Client: The target is a PH domain-containing protein from Sphingobacteriaceae, possibly just one domain of it: MRANLTREDFEEWLFAMSEKLEEFTNFFEQETSKKLSYSPQSIDDVEEWLLVKFSSTEEILKAEHQYTLDLVSRYIGETFRENLRGKWDIDLEHEKDIYYHLPVVVADKGSRPIAPYPLITASVNKRGGSYIGAVLNHALRGGN

The starting minibinder is: MTEEEKRKKEAEKNLRTAKKIIAQYKEMKKAGAPLPQSADEVLGVLEIKYSFYKEHFPEEESKSLKAEIKKIYEES

Folding the sequences together gives this model.
């Protein structure tokens, strides 16, 4: 994902979603022998893999990993979107919004947006292995 | 404008925006309003913005902003 996306850039990003999701899930199955199912359990599997592959937030944010980070962000966000029956969105107008120019998933009108990128960096930084899953479970209980 | 000049201008804008967000969160805290994100989420956003522009986003500024964010959330 790149900085300062335009509306057209975001629409193009969304148009590639099915292709990129399939690419990631196929890659993940080849890498780990685990099939991803867009479920809380699959989130835990992806988070475990993230911690094995990336020792720090600095490492995962390197330019050479930006493609991988985008694929993981799509998978995690789409898992949230499916489980919460939400929609992908982006704020390109409100500069003071914390998630300005970052893709988010919004479950209901007025719900707090969920941004996959910061979830990934927080997970890699905390290194607990259950951070992203806990966020999803909390949101499923109406805590978003 | 060169690509380098464009990146520098965008880095400066992102730094100003981060400072505006922090100032906004300080005012919300002072007024007793709940903050909409966890500390981990806010720090993560800052690290993402820093990574996009780090050649033009001074490391000391990044450390200072992180410290301010942590202080805001600790002052409950």
């Amino acid at each position: 994902m790149r900085a300062n996306l335009t509306r057209e850039d975001f629409e193009e990003w969304l148009f590639a979603m099915s292709e990129k999701l399939e690419e990631f899930t196929n890659f993940f199955e080849q890498e780990t022998s685990k099939k991803l199912s867009y479920s809380p359990q699959s989130i835990d599997d992806v988070e475990e893999w993230l911690l094995v592959k990336f020792s720090s937030t600095e490492e995962i944010l390197k330019a050479e990993h930006q493609y991988t980070l985008d694929l993981v962000s799509r998978y995690i966000g789409e898992t949230f979107r499916e489980n919460l029956r939400g929609k992908w969105d982006i704020d390109l107008e409100h500069e003071k919004d914390i998630y300005y120019h970052l893709p988010v998933v919004v479950a209901d009108k007025g719900s707090r947006p969920i941004a996959p990128y910061p979830l990934i960096t927080a997970s890699v930084n905390k290194r607990g292995g259950s951070y992203i899953g806990a966020v999803l479970n909390h949101a499923l209980r109406g805590g978003n | 404008m060169t690509e380098e000049e464009k990146r520098k201008k965008e880095a400066e804008k992102n730094l100003r925006t981060a400072k505006k967000i922090i100032a906004q969160y300080k005012e919300m805290k002072k007024a007793g309003a709940p903050l909409p994100q966890s500390a981990d989420e806010v720090l993560g956003v800052l690290e993402i913005k820093y990574s996009f522009y780090k050649e033009h986003f001074p490391e000391e500024e990044s450390k200072s902003l992180k410290a301010e964010i942590k202080k805001i959330y600790e002052e409950s």

Consultant: All structures here are modelled, and every verdict on binding is a prediction drawn from them, not a measurement.

Client: What happens with K13Y, P36S, E41S and V42T together?

Consultant: The candidate ranks worse, and no reliable pose emerges. In the starting design, E41 on helix 2 forms a hydrogen bond with target Y99 and a salt bridge with target R112, while V42 rests against target I98. Serine drops the charge and threonine adds polarity, so either might hurt, but the four substitutions cannot be separated.

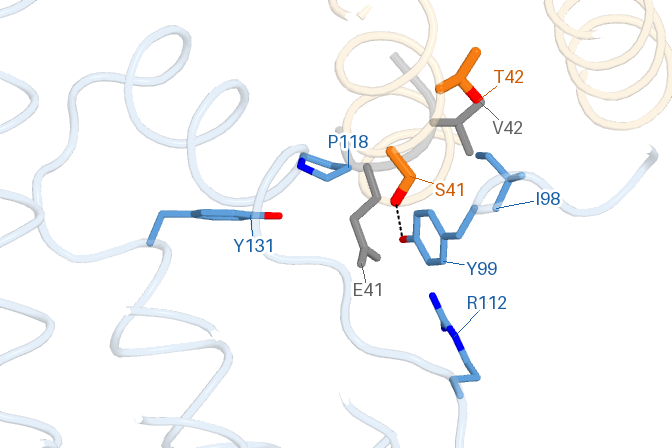
E41S and V42T near target I98, Y99 and R112, with old side chains gray, new ones orange and target residues blue. Throughout, dashed lines are the polar contacts of just the one model drawn; the discussion ignores those that don't recur across predictions.

Client: And Q37M, in the loop before helix 2?

Consultant: Computed binding goes down. Q37 lies against target I98 and Y99, so its polar amide may suit that spot, though the methionine model is too uncertain to show why.

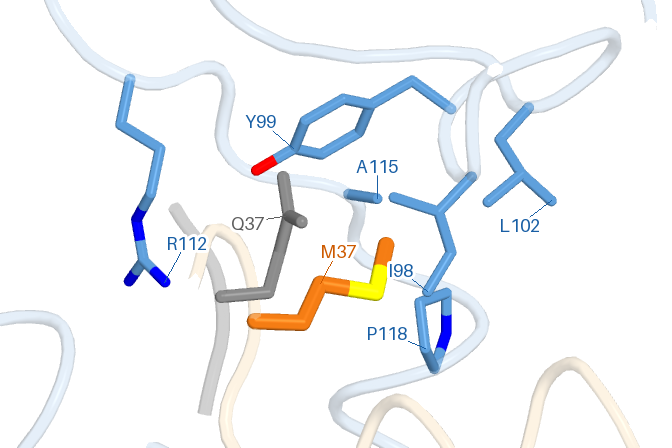
Q37M beside target I98 and Y99.

Client: What about K20R on helix 1?

Consultant: The ranking holds about level. Lysine only grazes target K96. Arginine makes fuller contact but brings like charges close, and binder I21 loses its touch on that residue.

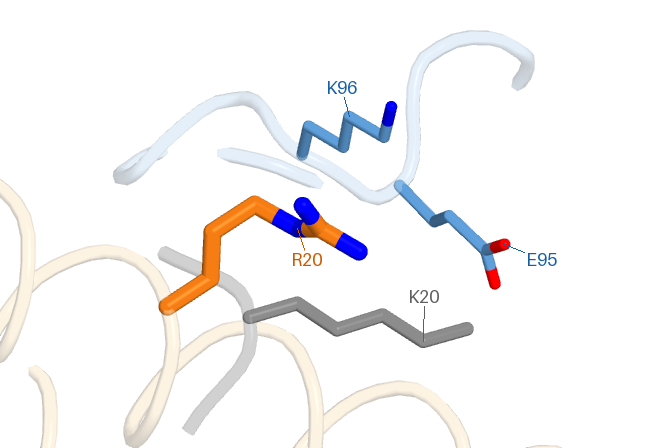
K20R with target E95 and K96.

Client: How does E41D do?

Consultant: Computed binding hardly moves. The shorter acid keeps the hydrogen bond to target Y99 but gives up the salt bridge to target R112, suggesting that the bridge is dispensable here.

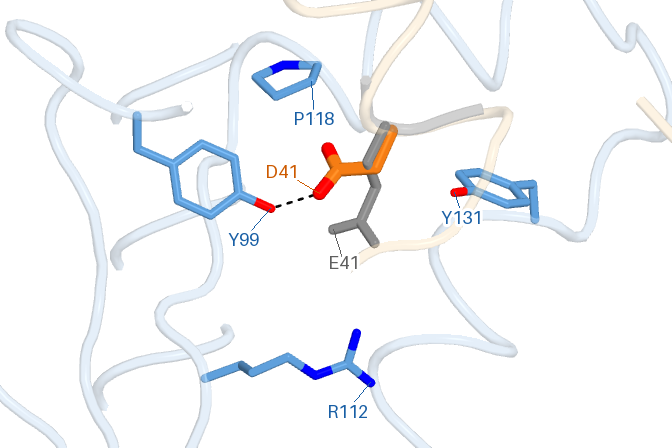
E41D near target Y99 and R112.

Client: And V45G, in helix 2?

Consultant: It ranks far worse, with no dependable placement. Valine nestles among target I98, Y99, L102 and P118. Glycine probably leaves that hydrophobic patch uncovered and may also loosen the helix.

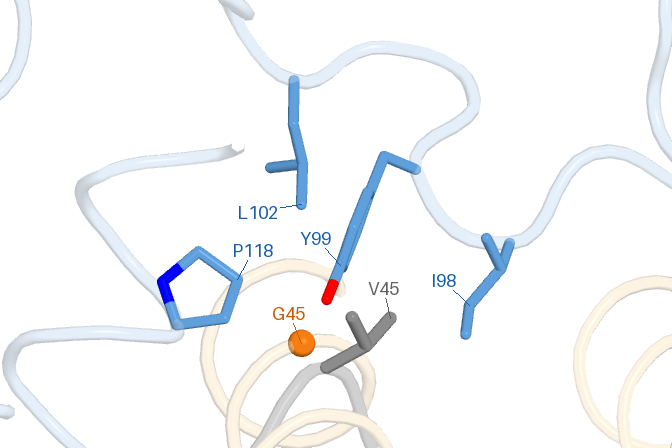
V45G among target I98, Y99, L102 and P118.

Client: What comes of K13Y, P36F, Q37I and F52I?

Consultant: Computed binding goes down sharply, and the pose is unresolved. The original loop meets target R112 through the P36 backbone and target I98 and Y99 through Q37, while F52 in helix 2 covers target R2 and A3. Any of these contacts could be disturbed.

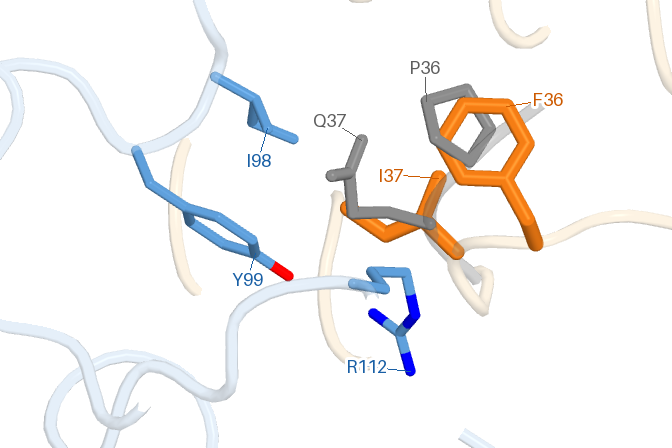
Q37I and P36F near target I98, Y99 and R112.

Client: How does K20Y fare?

Consultant: It ranks better, becoming the best design so far. Tyrosine lies against target K96, and binder T17 gains a hydrogen bond to the backbone of target E95, although binder E41 loses its bond to target Y99. A neutral ring plausibly offers contact without arginine's repulsion.

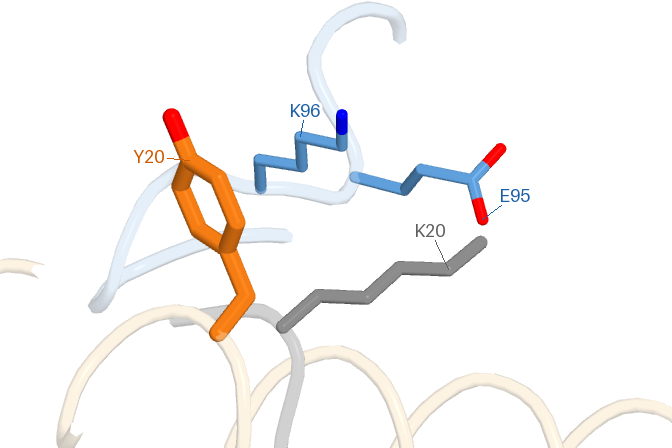
K20Y beside target E95 and K96.

Client: Building on that, what about Y20T, E47P and F52Y?

Consultant: This candidate ranks far worse and cannot be placed with confidence. The replaced residues touch target K96, T57 and A3, respectively. Proline inside helix 2 is a likely culprit, since it breaks helical hydrogen bonding, but it is not tested alone.

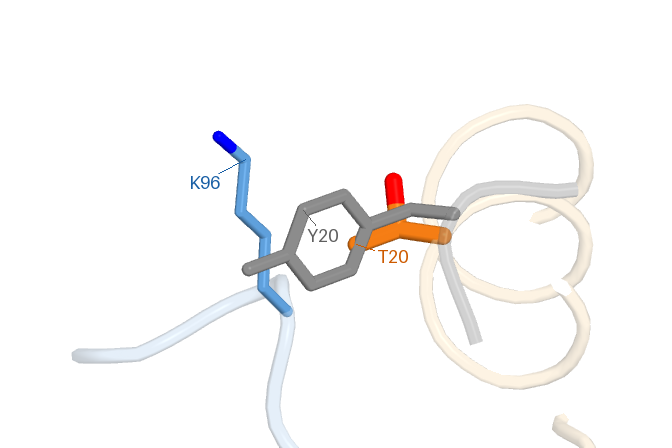
Y20T near target K96, with the variant laid onto the earlier design's pose.

Client: And Y20W, E41D and Y53V?

Consultant: Computed binding goes down. Tryptophan still meets target K96, and either acid at 41 makes only glancing contact. The clearest loss is in helix 2, where Y53 touches target A3 and hydrogen bonds to target N4, while valine holds neither. That may contribute.

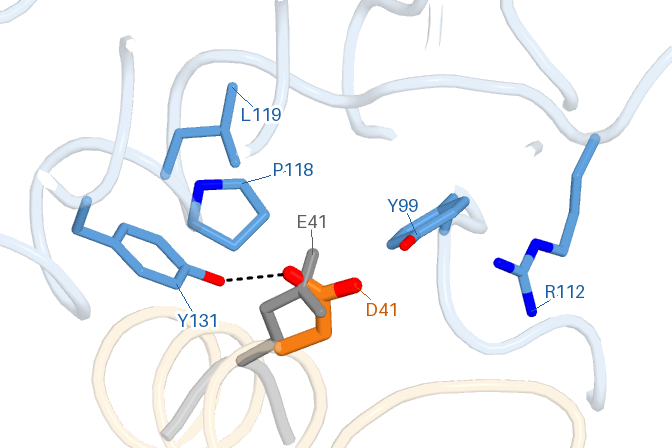
E41D near target Y99, P118 and Y131.

Client: What do E10Q, K13M and I48L give?

Consultant: The ranking is about the same. On helix 1, Q10 trades target N4 for H101, and M13 trades target E95 for L5, Y100 and H101. On helix 2, leucine keeps target Y117 and reaches L102 but releases P118 and T121. Gains and losses may cancel.

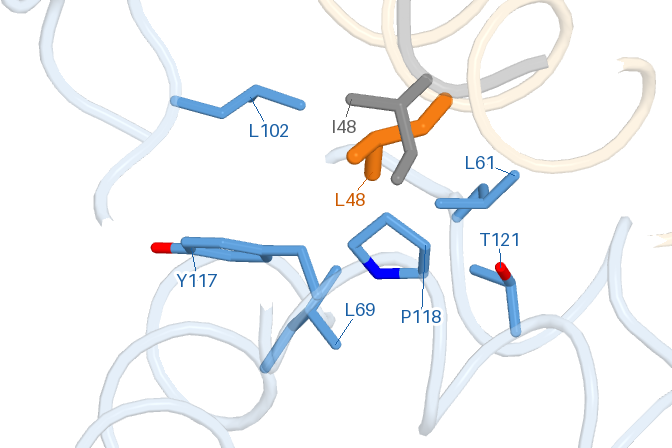
I48L among target L102, Y117, P118 and T121.

Client: How about S38P, V45F, K49R and K66E?

Consultant: Computed binding goes up, and this is now the best design so far. F45 keeps valine's hydrophobic partners and adds target A115. R49, also on helix 2, hydrogen bonds to the target backbone at I98 as well as Y100. Loop residue P38 only brushes the target, and E66 on helix 3 has no steady contact. Fuller coverage and the added bond are plausible causes, though neither is isolated.

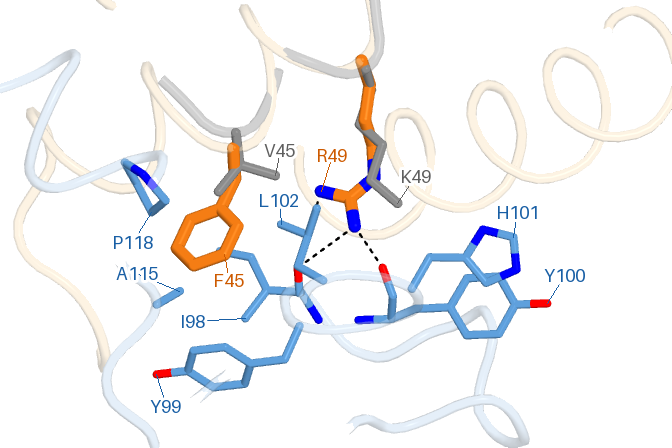
V45F and K49R near target I98, Y100, L102 and A115.

Client: What happens with R16Q, Y20K, E41N and E47N?

Consultant: It ranks far worse, without a trustworthy pose. R16 on helix 1 had paired with target E95, Y20 had leaned on target E95 and K96, and E41 and E47 had hydrogen bonded to target Y131 and T57. Changing so many charges and polar partners at once may be too much.

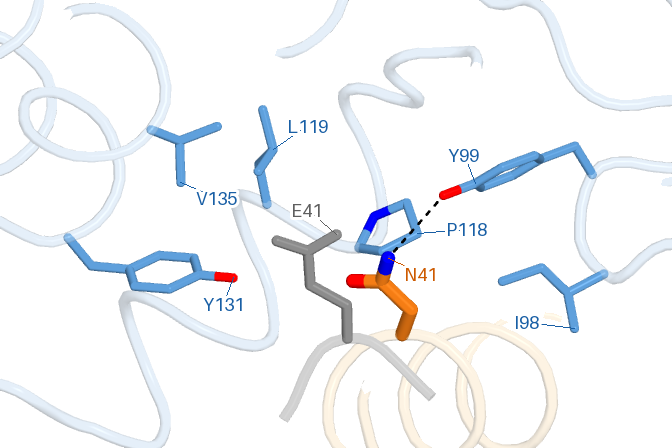
E41N near target P118, L119 and Y131.

Client: And N14Q alone, on helix 1?

Consultant: Computed binding goes up, making it the best design so far. Asparagine just skims target H101, whereas glutamine settles against target Y100, presumably thanks to its extra reach. Binder K13 also regains contact with target E95 as Y20 loses it.

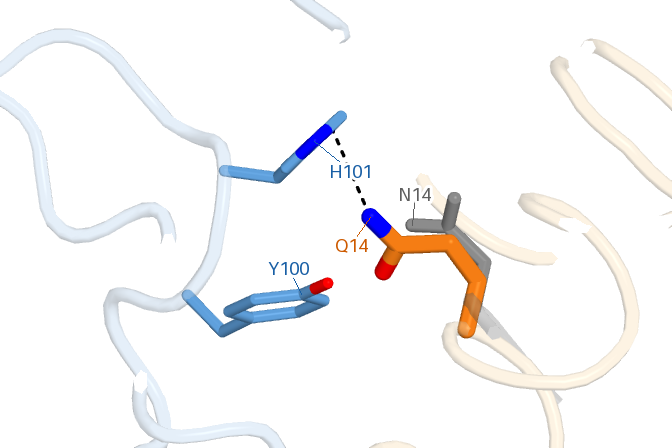
N14Q beside target Y100 and H101.

Client: What about Q14V, I21M, D40E and E41I?

Consultant: The candidate ranks far worse, and its position is uncertain. The substitutions disturb Q14 against target Y100, I21 against target I98, D40's salt bridge to target K126 and E41's hydrogen bond to target Y131. Isoleucine cannot make that last bond, but no single cause is established.

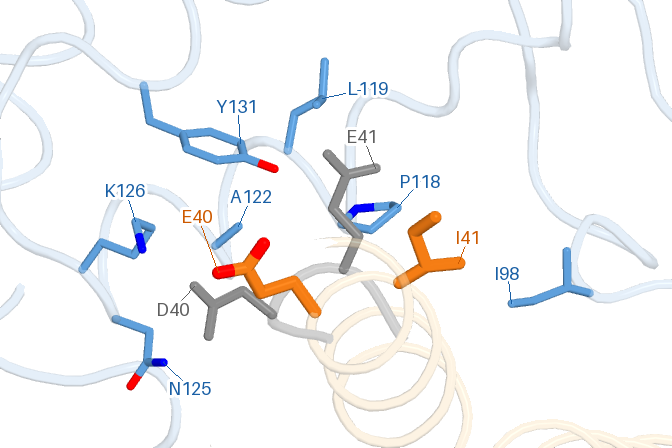
D40E and E41I near target K126 and Y131, with the variant laid onto the earlier design's pose.

Client: How do T17V, Y20N and L43A do?

Consultant: They rank better and give the best design so far. Valine forfeits threonine's backbone bond to target E95 but touches both E95 and Y100 there. N20 scarcely reaches target K96, so a ring is apparently not essential, and A43 on helix 2 has no steady contact. Elsewhere, binder K13 forms a salt bridge with target E95, and binder S51 bonds to the backbone of target L61. A subtle reseating may explain the gain.

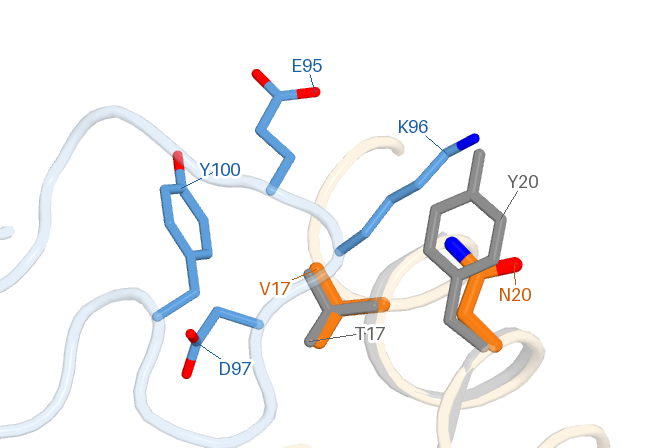
T17V and Y20N near target E95, K96 and Y100.

Client: And K70L, on helix 3?

Consultant: Computed binding is essentially unchanged. Lysine only brushes target E58 and leucine has no lasting contact, so the position seems peripheral.

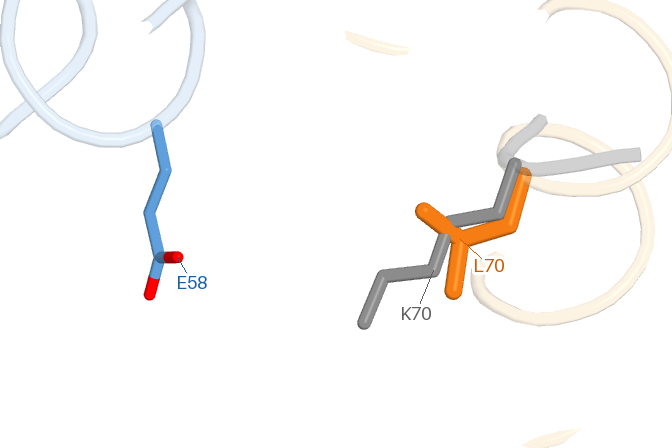
K70L near target E58.

Client: What results from K13R, N20Q, F45V and E47N?

Consultant: Computed binding goes down steeply. V45 no longer reaches target A115, and binder Q37 and S51 lose their hydrogen bonds to target Y99 and L61. Yet R13 keeps the salt bridge to target E95, Q20 meets target K96, and N47 still bonds to target T57. The contacts do not fully explain so large a fall.

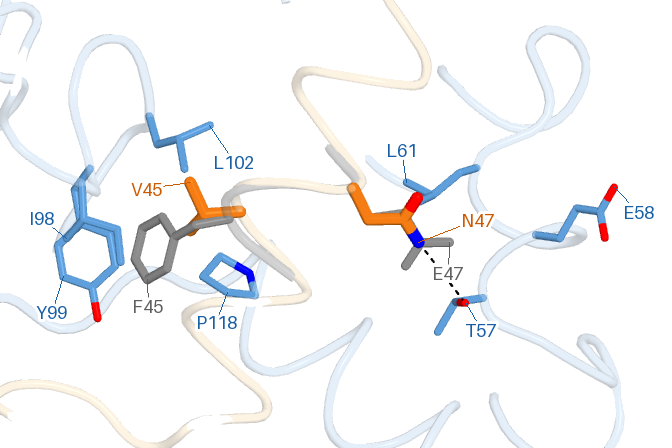
F45V and E47N near target T57, L61, I98 and L102.

Client: Which design is best overall?

Consultant: The one carrying N14Q, T17V, K20N, S38P, L43A, V45F, K49R and K66E. It ranks far better than the start, with a confidently predicted interface: MTEEEKRKKEAEKQLRVAKNIIAQYKEMKKAGAPLPQPADEVAGFLEIRYSFYKEHFPEEESKSLEAEIKKIYEES

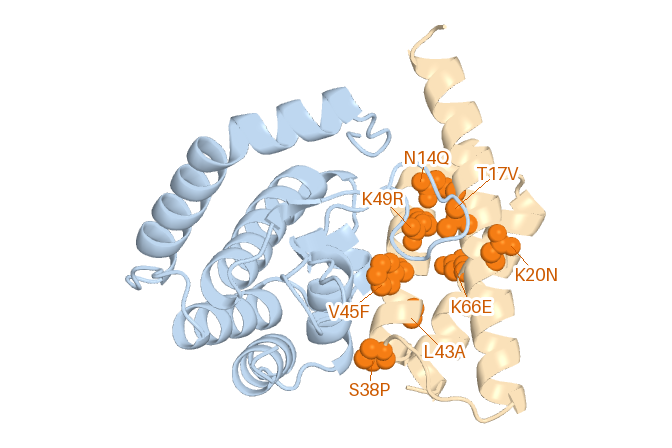
The final complex, target pale blue and binder pale orange, with side chains that differ from the start as orange spheres.

Client: So what does this target want from a binder?

Consultant: The predictions favor a hydrophobic center on helix 2, with F45 over target I98, Y99, L102, A115 and P118, and I48 and F52 beside target Y117. Polar anchors surround it: Q37 to target Y99, D40 to target K126, E41 to target R112 and Y131, E47 to target T57, and R49 and S51 to the target backbone. On helix 1, they favor positive residues at 13 and 16 facing target E95, glutamine at 14 and valine at 17 against target Y100, and a neutral residue at 20 near target K96.

They disfavor glycine at 45 and methionine at 37. Less certainly, since these changes come in groups, they argue against proline at 47 and against removing the acid at 41.